Interviewer: Our target is an archaeal MarR family transcriptional regulator, with this sequence: MIQAVYILIAESGLCVVDRKYGKADMDPNLIAGFLTALIQFGRELAEGNRVHVIDFGAFDICLSLKDNVIVAATVDKVDDGNAAMAVLADVNNEFVDMYEDYLIDWDGNLEPFEKFVEKIDEITKHGKASELRTIVPILKGKVSPMLVRLGQMTQKVYDVAKMCDGKLTTRSIADQLGIEVKDVQRALNTLEDMKMLEWKEIGN

The starting design is an 80-residue minibinder: SEEEERREFYKEIKEALKNFLKEFEREREELKKILERMKSSSGDPDEIAYYRKLLKRVEKIIDYLKEMIEQIEELIKEEE

Predicted complex (target, then binder):
């Protein structure tokens, strides 16, 4: 399940909304400060570095960044990480849609964000939206082998793209290509950054 | 028991935080060494500024990790 959700303003690292579904009682401002510092450090090391998932032993921390807003969540390791990321993106989209005008020249008043907890509950289904869900990647359009030849993607990214047919899980793709699941996930992240993926839920 | 499961969950978080702390403490020491060498050799001011910025970010991460470890230790004690 999603154990907690935190909404941060990227510039300041300020947590403006938090919602706990699990037993984690850590201070949300401490978590927000830590995550902001990690993101800033990663950006200083490499241009265009993107942080998506942080392995935290007992759980993962998943991040969705949109404009000046970061939606972070602590997620059980048994949840499909791609499903969790999709849920956080929906939360982020809704938050930005509701508050982008309010955040222009924002005076620091947190009160208007309090009602967003209801939207978090609705979108996350009280932290359960990513449980027992399996989503699979679908390639938007076609990939040309010329993308590899012209240095626009690696052979590994191209091979993964060819497997994104809306039927194969990340693990199935890894098994068929004879590579590690983490390498498939990196390739999928690259394809998503290139705006080349859709995600489809397959049955439960 | 539910108390024992929650305590074990917190202990796993603490171990992860300690591992991150060790990694960033190593990074801090490497950045300090880099800065010492550059200052001793009249290094490029723009590079010195870059590594100072990285060092400041690493020190901030270390401070957060130490506070988070203290908080998790208090939570573990509360579950006794």
């Amino acid at each position: 399940m999603i154990q907690a959700v935190y909404i941060l303003i990227a510039e300041s690292g300020l947590c403006v909304v938090d919602r706990k579904y699990g037993k984690a009682d850590m201070d949300p401002n401490l978590i927000a400060g830590f995550l902001t510092a990690l993101i800033q450090f990663g950006r200083e090391l490499a241009e265009g570095n993107r942080v998506h998932v942080i392995d935290f032993g007992a759980f993962d921390i998943c991040l969705s960044l949109k404009d000046n807003v970061i939606v972070a969540a602590t997620v059980d390791k048994v949840d499909d990480g791609n499903a969790a990321m999709a849920v956080l993106a929906d939360v982020n989209n809704e938050f930005v849609d509701m508050y982008e005008d309010y955040l222009i020249d924002w005076d620091g008043n947190l009160e208007p964000f309090e009602k967003f907890v209801e939207k978090i509950d609705e979108i996350t289904k009280h932290g359960k939206a990513s449980e027992l869900r399996t989503i699979v990647p679908i390639l938007k359009g076609k990939v040309s082998p010329m993308l590899v030849r012209l240095g626009q993607m690696t052979q590994k990214v191209y091979d993964v793209a060819k497997m994104c047919d809306g039927k194969l899980t990340t693990r199935s793709i890894a098994d068929q290509l004879g590579i590690e699941v983490k390498d498939v996930q990196r390739a999928l992240n690259t394809l998503e950054d290139m705006k080349m993926l859709e995600w489809k839920e397959i049955g439960n | 028991s539910e108390e024992e499961e929650r305590r074990e969950f917190y202990k796993e978080i603490k171990e992860a935080l300690k591992n991150f702390l060790k990694e960033f403490e190593r990074e801090r020491e490497e950045l300090k060494k880099i800065l010492e060498r550059m200052k001793s050799s009249s290094g490029d001011p723009d590079e010195i500024a870059y590594y100072r910025k990285l060092l400041k970010r690493v020190e901030k991460i270390i401070d957060y990790l130490k506070e988070m470890i203290e908080q998790i230790e208090e939570l573990i004690k509360e579950e006794e």

Where do they meet?

Designer: Two binder helices cover a largely hydrophobic site. The first lies against the target's Ile54, Phe56, Ala58 and Phe59 and reaches the loop around Lys23. The second follows a target helix from Leu30 past Phe34, Ala37, Leu38 and Phe41 to Glu44 and Leu45. All structures and binding outcomes here are computed, not measured.

Interviewer: Is R57L predicted to hold the target more firmly than the starting design?

Designer: Yes, more firmly. The binder's Arg57 makes a hydrogen bond to target Gln40 and a salt bridge to Glu44. Leucine gives up both but still rests against target Gln40 and Phe41, while binder Tyr64 loses touch with target Ala37. A compact hydrocarbon may suit that aromatic neighbourhood better than a long, charged chain. This becomes the baseline, the best design so far, on which the next trial builds.

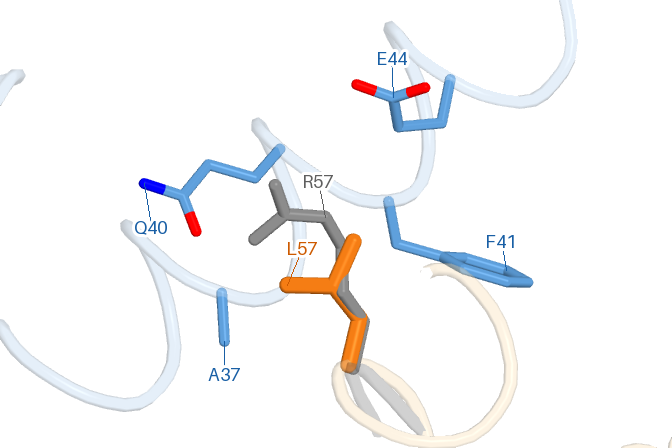
R57L, with the old side chain gray, the new one orange, and target Ala37, Gln40, Phe41 and Glu44 blue. Throughout, dashed lines are the polar contacts of just the one model drawn; the text follows the consensus of the predictions, so the two can differ.

Interviewer: True or false: the I61M variant and the baseline bind about equally?

Designer: False; the variant is predicted to bind worse. Methionine touches target Phe34, Ala37, Leu38 and Phe41 just as isoleucine does, but binder Phe24 loses contact with target Leu38. Isoleucine's stiffer, branched shape probably fits this spot better, and it stays.

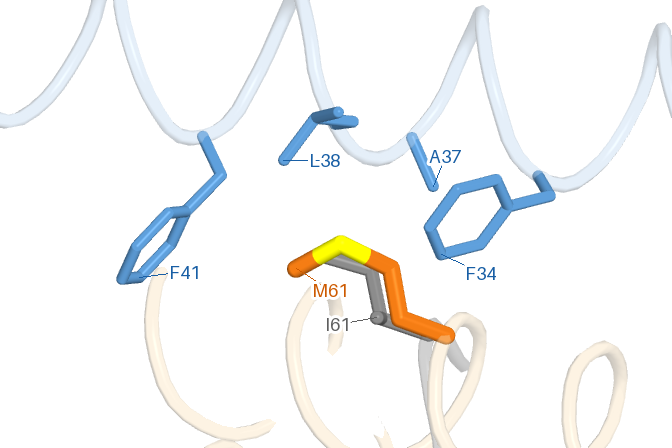
I61M among target Phe34, Ala37, Leu38 and Phe41.

Interviewer: If L17K/L65M goes into the binder, is the complex more or less stable?

Designer: Less stable, by prediction, so both are dropped. Binder Lys17 keeps leucine's contact with target Phe56 and adds Met26, and position 65 still meets target Phe34. Binder Phe20 gains target Phe34, while binder Gln71 no longer nestles against target Met26 and Asp27. A charge among oily side chains may be costly, but this trial cannot separate the mutations.

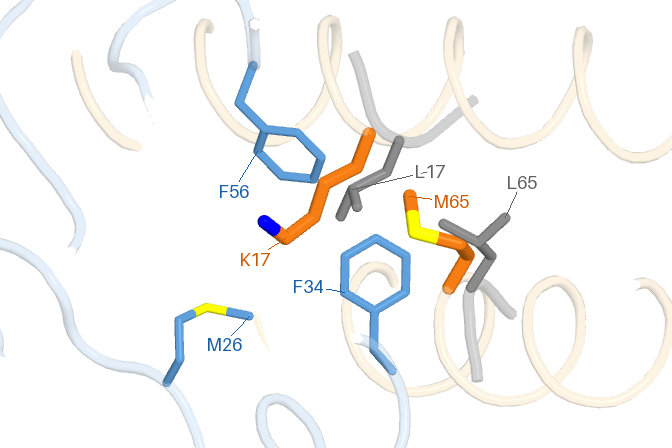
L17K/L65M with target Met26, Phe34 and Phe56.

Interviewer: Should F9T/F20K/F24L/I61K be considered a gain-of-binding variant?

Designer: No, it suffers a large predicted loss, and the baseline stands. The variant cannot be placed reliably on the target, so its contacts are unknown. The original residues cover hydrophobic target side chains including Phe34, Phe41, Phe56 and Phe59. Shrinking some and charging others plausibly undermines that cover.

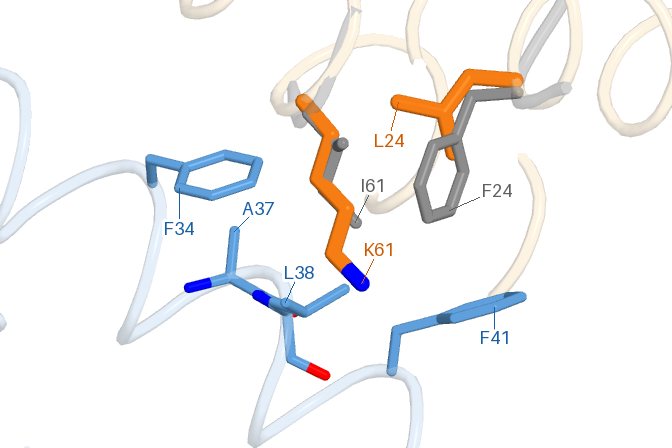
I61K and F24L, laid onto the baseline's pose, with target Phe34, Ala37, Leu38 and Phe41.

Interviewer: Would the E12L/Y64A variant bind less well than the baseline?

Designer: Yes, far less well in the prediction, so it is set aside. Binder Leu12 touches target Ala58 as glutamate does. The binder's Tyr64 lies over target Gly33 and Phe34, whereas alanine reaches only Phe34. Glycine leaves room for a broad ring, so I suspect the missing tyrosine, though neither mutation is isolated.

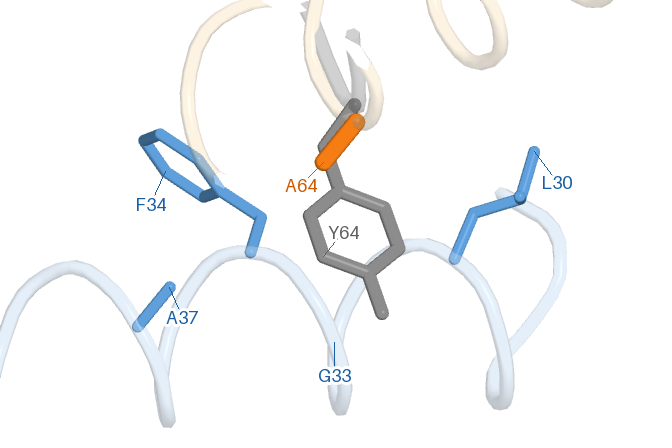
Y64A beside target Leu30, Gly33, Phe34 and Ala37.

Interviewer: How would binding shift if the binder took on E12D?

Designer: It is not expected to shift. The shorter aspartate only grazes target Ala58, suggesting that glutamate's contact there matters little. Binder Glu5 gains a salt bridge to target Lys23, and binder Phe9 reaches target Ala24, without net benefit. The baseline keeps Glu12.

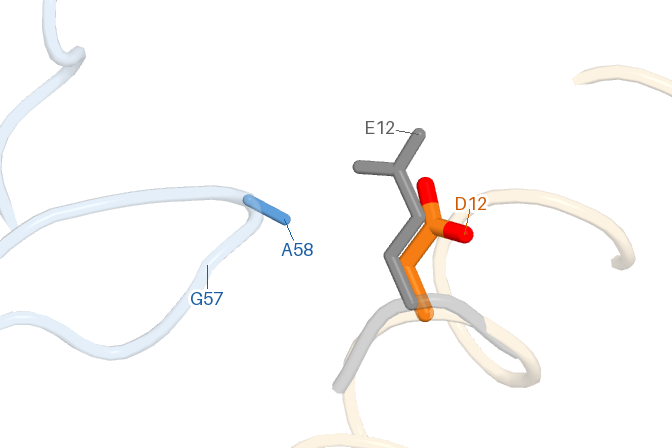
E12D next to target Gly57 and Ala58.

Interviewer: I'm curious whether F9M/I61Y leaves the target more firmly bound.

Designer: No, predicted binding is far weaker, and neither mutation is kept. No trustworthy arrangement of the complex emerges. In the baseline, Phe9 meets target Lys23, Ala58 and Phe59, while binder Ile61 sits among target Phe34, Ala37, Leu38 and Phe41. Tyrosine could be too bulky there, but no new contacts are available to confirm that.

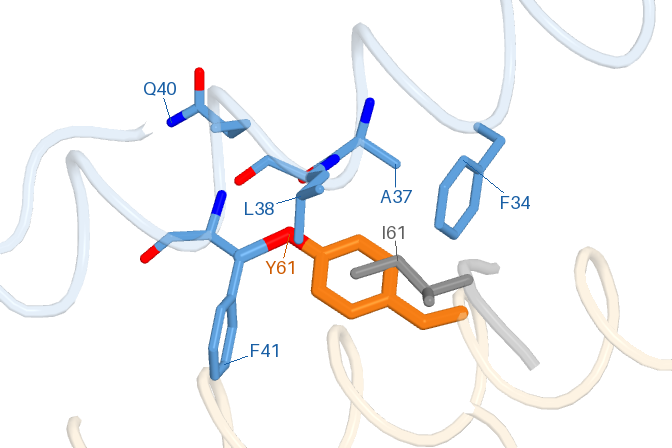
I61Y with target Phe34, Ala37, Leu38, Gln40 and Phe41.

Interviewer: Suppose I claim that the E12P variant and the baseline bind about equally. True or false?

Designer: True, as modelled. Proline trades glutamate's contact with target Ala58 for a faint brush against it and Phe56. Elsewhere, binder Tyr10, Tyr64 and Ile72 gain contacts with target Asp25, Ala37 and Met26, respectively. Proline often disturbs helices, yet no net penalty appears. The baseline is unchanged.

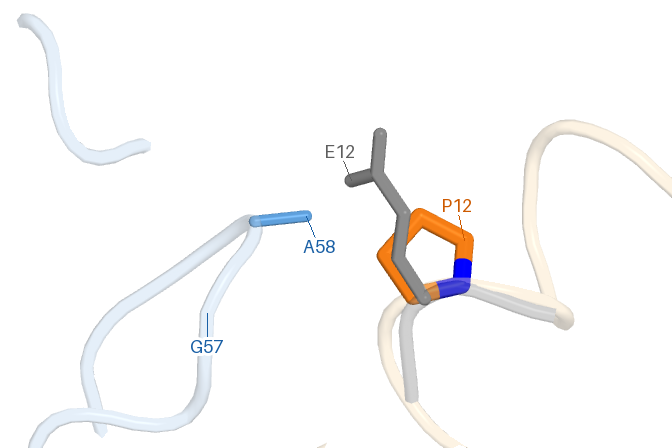
E12P next to target Gly57 and Ala58.

Interviewer: With F9M/Y50H in the binder, would the complex be more or less stable?

Designer: More stable, according to the prediction. Binder Met9 keeps phenylalanine's contacts with target Lys23, Ala58 and Phe59 and adds Ala24. Binder His50 hydrogen-bonds to target Glu44, whose backbone is the tyrosine's partner. Binder Tyr10 also gains a hydrogen bond to the backbone of target Asp25, although some hydrophobic contacts elsewhere lapse. Flexible methionine may accommodate the target loop better, but either mutation could be responsible. Both enter the baseline.

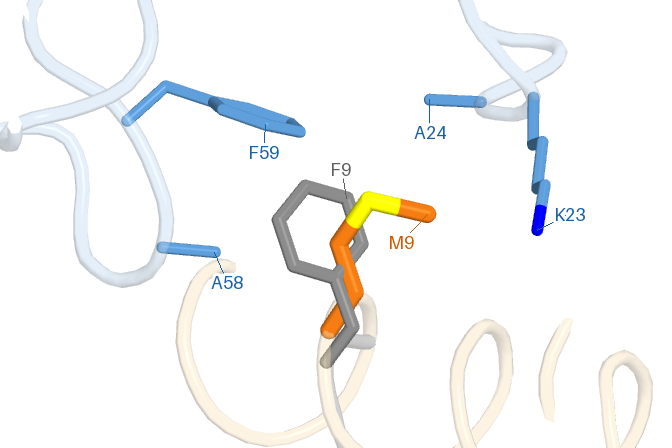
F9M with target Lys23, Ala24, Ala58 and Phe59.

Interviewer: Does M9K/E12Q/I61E/Q71A count as a gain-of-binding variant?

Designer: No, computed binding falls sharply, so the baseline holds. With no dependable placement of the variant, I can only infer why. Glutamate would put a charge in the hydrophobic patch that binder Ile61 fills, lysine would bring another near target Phe59, and alanine would probably fall short of target Met26 and Asp27.

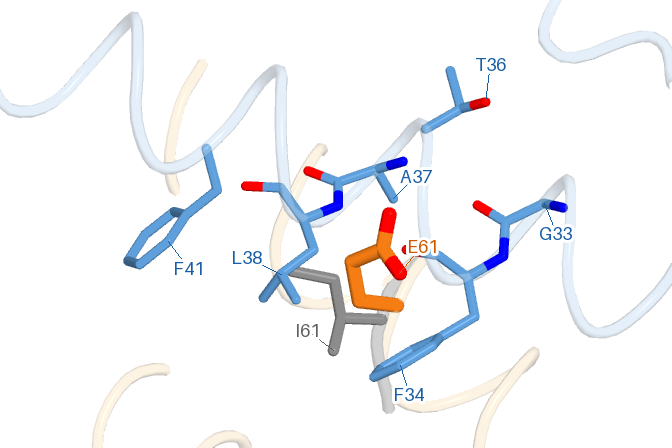
I61E, laid onto the baseline's pose, with target residues including Phe34, Ala37, Leu38 and Phe41.

Interviewer: Would M9F/K53R/L57T/I61V bind less well than the baseline?

Designer: Yes, much less well by prediction, and it is discarded. Binder Val61 misses target Phe41, which isoleucine reaches, and binder Phe9 lacks methionine's contacts with target Lys23 and Ala24. Binder Arg53 preserves the salt bridge to target Glu44, and binder Thr57 keeps leucine's partners with less hydrocarbon to offer. The binder's Tyr10 and Ile13 also lose contacts. Thinner coverage of target Phe41 is one plausible contributor.

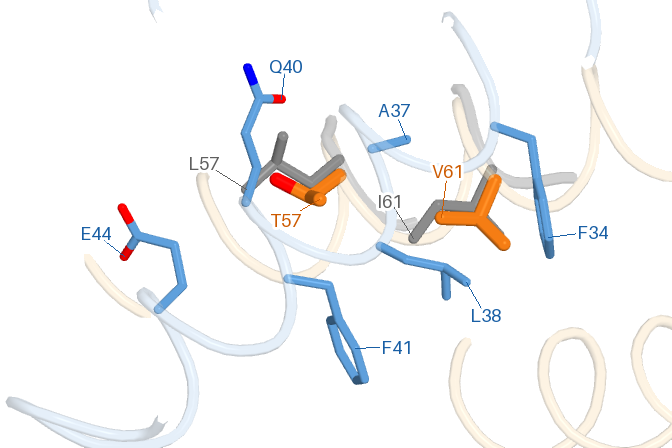
I61V and L57T with target Phe34, Ala37, Leu38, Gln40, Phe41 and Glu44.

Interviewer: What happens to binding with E5S/L54F?

Designer: It is expected to weaken, so neither mutation carries forward. Serine loses binder Glu5's salt bridge to target Lys23. Binder Phe54 meets target Phe41, Glu44 and Leu45 as leucine does, but binder His50 and Leu57 stop pressing against target Glu44 and Phe41, respectively. The ring may crowd its neighbours, the lost charge pair may matter, or both.

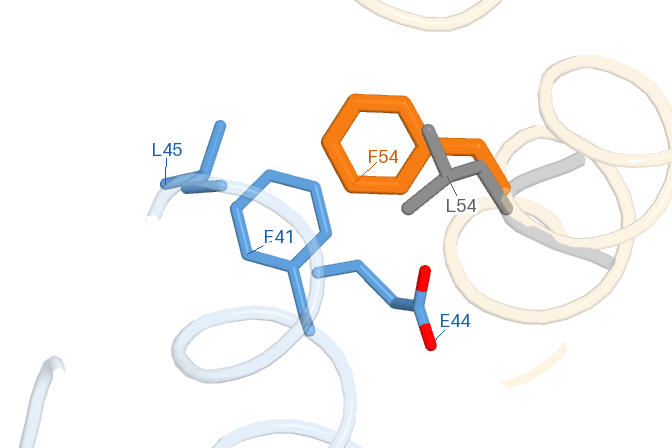
L54F against target Phe41, Glu44 and Leu45.

Interviewer: Does Y10W leave the target bound more firmly than the baseline does?

Designer: No, about as firmly in the prediction. Tyrosine touches target Ala24 and hydrogen-bonds to the Asp25 backbone; tryptophan loses that bond but spreads across Ala24, Asp25 and Met26. Binder Ile13 and Gln71 lose target Met26, and binder Arg6 loses target Lys23, so gains and losses may cancel. The baseline retains Tyr10.

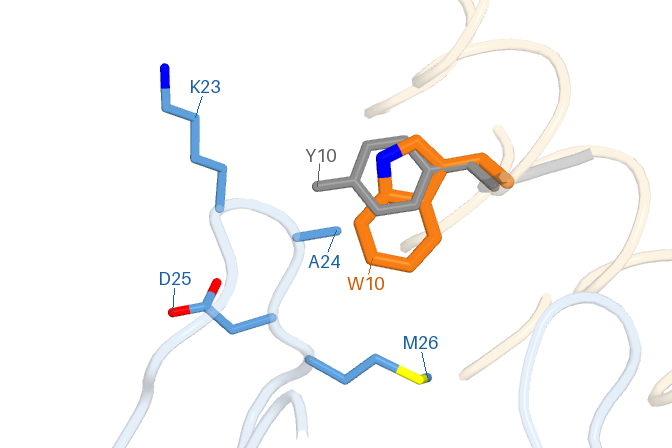
Y10W along target Lys23, Ala24, Asp25 and Met26.

Interviewer: True or false: R6E binds about as well as the baseline?

Designer: True, as computed. Either side chain leans against target Lys23. Reversing the charge might look attractive beside a lysine, but no salt bridge appears, perhaps because the charged tips face water. The binder keeps Arg6.

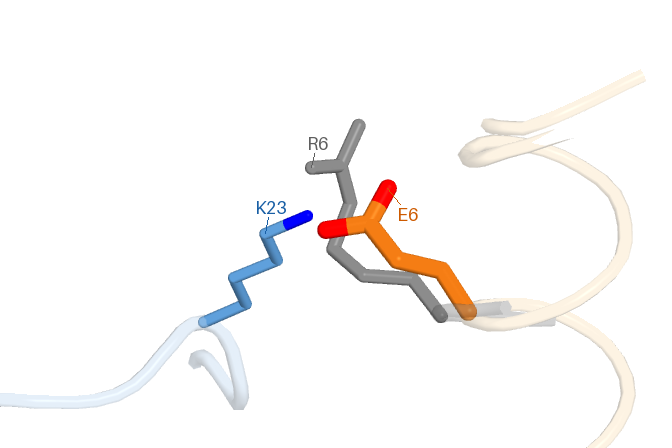
R6E beside target Lys23.

Interviewer: If M9V/Y10V/H50I/Q71Y goes in, is the complex more or less stable?

Designer: The modelled complex is less stable, so the baseline remains. Binder Val9 merely skims target Gln3 and Ala24, losing methionine's reach to Lys23, Ala58 and Phe59. Binder Val10 and Ile50 forfeit the hydrogen bonds to target Asp25 and Glu44. Binder Tyr71 still touches target Met26 and Asp27, but without glutamine's hydrogen bond. These losses seem to outweigh the contacts gained elsewhere.

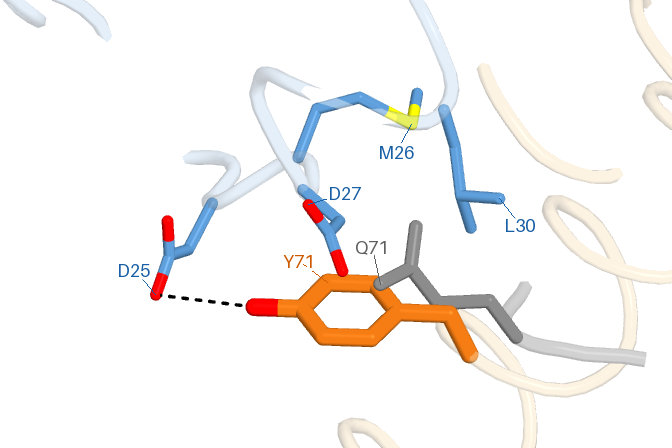
Q71Y with target Asp25, Met26, Asp27 and Leu30.

Interviewer: Should Y10W/I13V/D46K/Q71W be considered a gain-of-binding variant?

Designer: Yes, it gains predicted binding and becomes the baseline. Binder Trp10 spans target Ala24, Asp25, Met26 and Phe59, while binder Trp71 keeps target Met26 and Asp27 and adds Leu30. Each trades a hydrogen bond to the target backbone for broader contact. Binder Val13 retains target Phe56 and Phe59 but releases Met26, and binder position 46 makes no lasting contact before or after. Y10W alone is neutral, so the gain appears to need something from the others. Perhaps the smaller valine makes room for the rings.

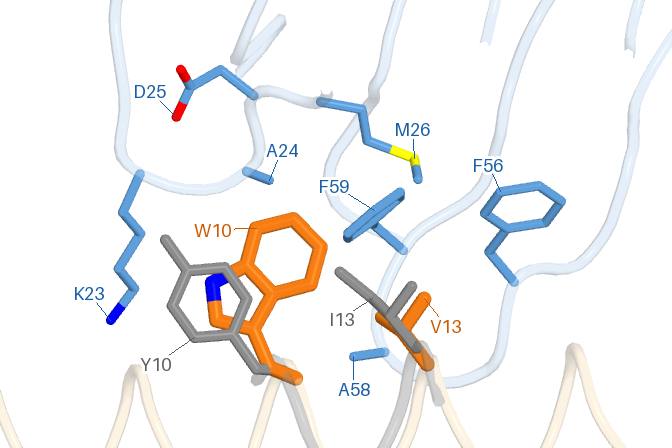
Y10W and I13V with target residues including Ala24, Asp25, Met26, Phe56 and Phe59.

Interviewer: How would binding shift with A16D/V58F?

Designer: It is predicted to weaken greatly, so both are rejected. Binder Asp16 stays against target Phe56 and adds a hydrogen bond to the Gly57 backbone, which may not repay the cost of shielding a charge from water. Binder Phe58 touches target Phe41 as valine does, but binder Phe24 loses that contact, possibly through crowding. Either mutation could dominate.

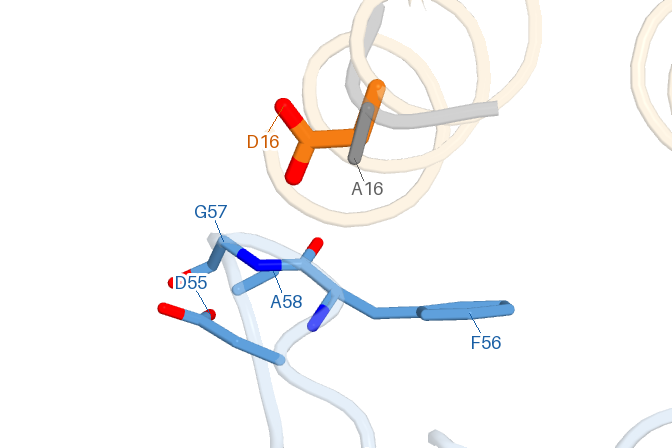
A16D beside target Asp55, Phe56, Gly57 and Ala58.

Interviewer: Which design comes out best overall?

Designer: The one carrying F9M/Y10W/I13V/D46K/Y50H/R57L/Q71W. It is predicted to bind far better than the start, with a confidently modelled interface. Its sequence is: SEEEERREMWKEVKEALKNFLKEFEREREELKKILERMKSSSGDPKEIAHYRKLLKLVEKIIDYLKEMIEWIEELIKEEE

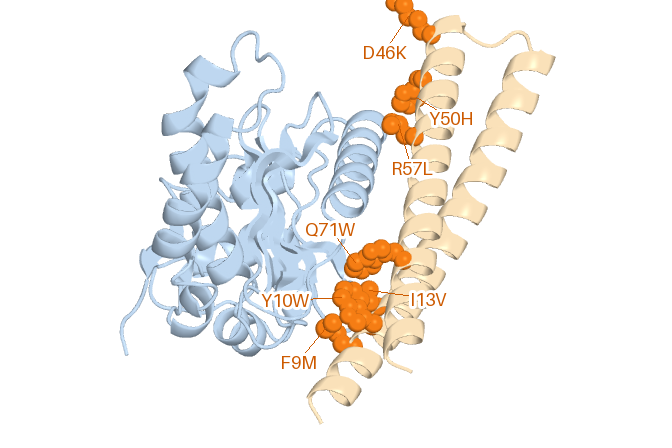
The whole final complex, with the target pale blue, the binder pale orange, and side chains that differ from the start as orange spheres.

Interviewer: What does this target want from a binder?

Designer: The predictions favor a closely fitted hydrophobic centre. Binder Ile61 sits among target Phe34, Ala37, Leu38 and Phe41, where even methionine fares worse. The binder's Phe24, Leu54, Leu57 and Val58 surround target Phe41, with leucine preferred to arginine at 57. Its Tyr64 covers target Gly33 and Phe34, and its Val13, Ala16, Leu17 and Phe20 gather around target Phe56.

Toward the edges, they favor flexible Met9 and broad Trp10 and Trp71 on the binder, against the target loop from Lys23 to Asp27. Binder His50 and Lys53 supply polar partners for target Glu44. The gains at these edges come from combinations, so no single residue earns the credit. Binder positions 6 and 12 tolerate the single mutations tried.

The predictions disfavor variants that put charges at binder positions 16, 17, 20 or 61, add rings at 54, 58 or 61, or shrink 61 or 64, although that evidence also comes from grouped mutations. Overall, they favor preserving the size and shape of the nonpolar centre while widening contact along the target loop.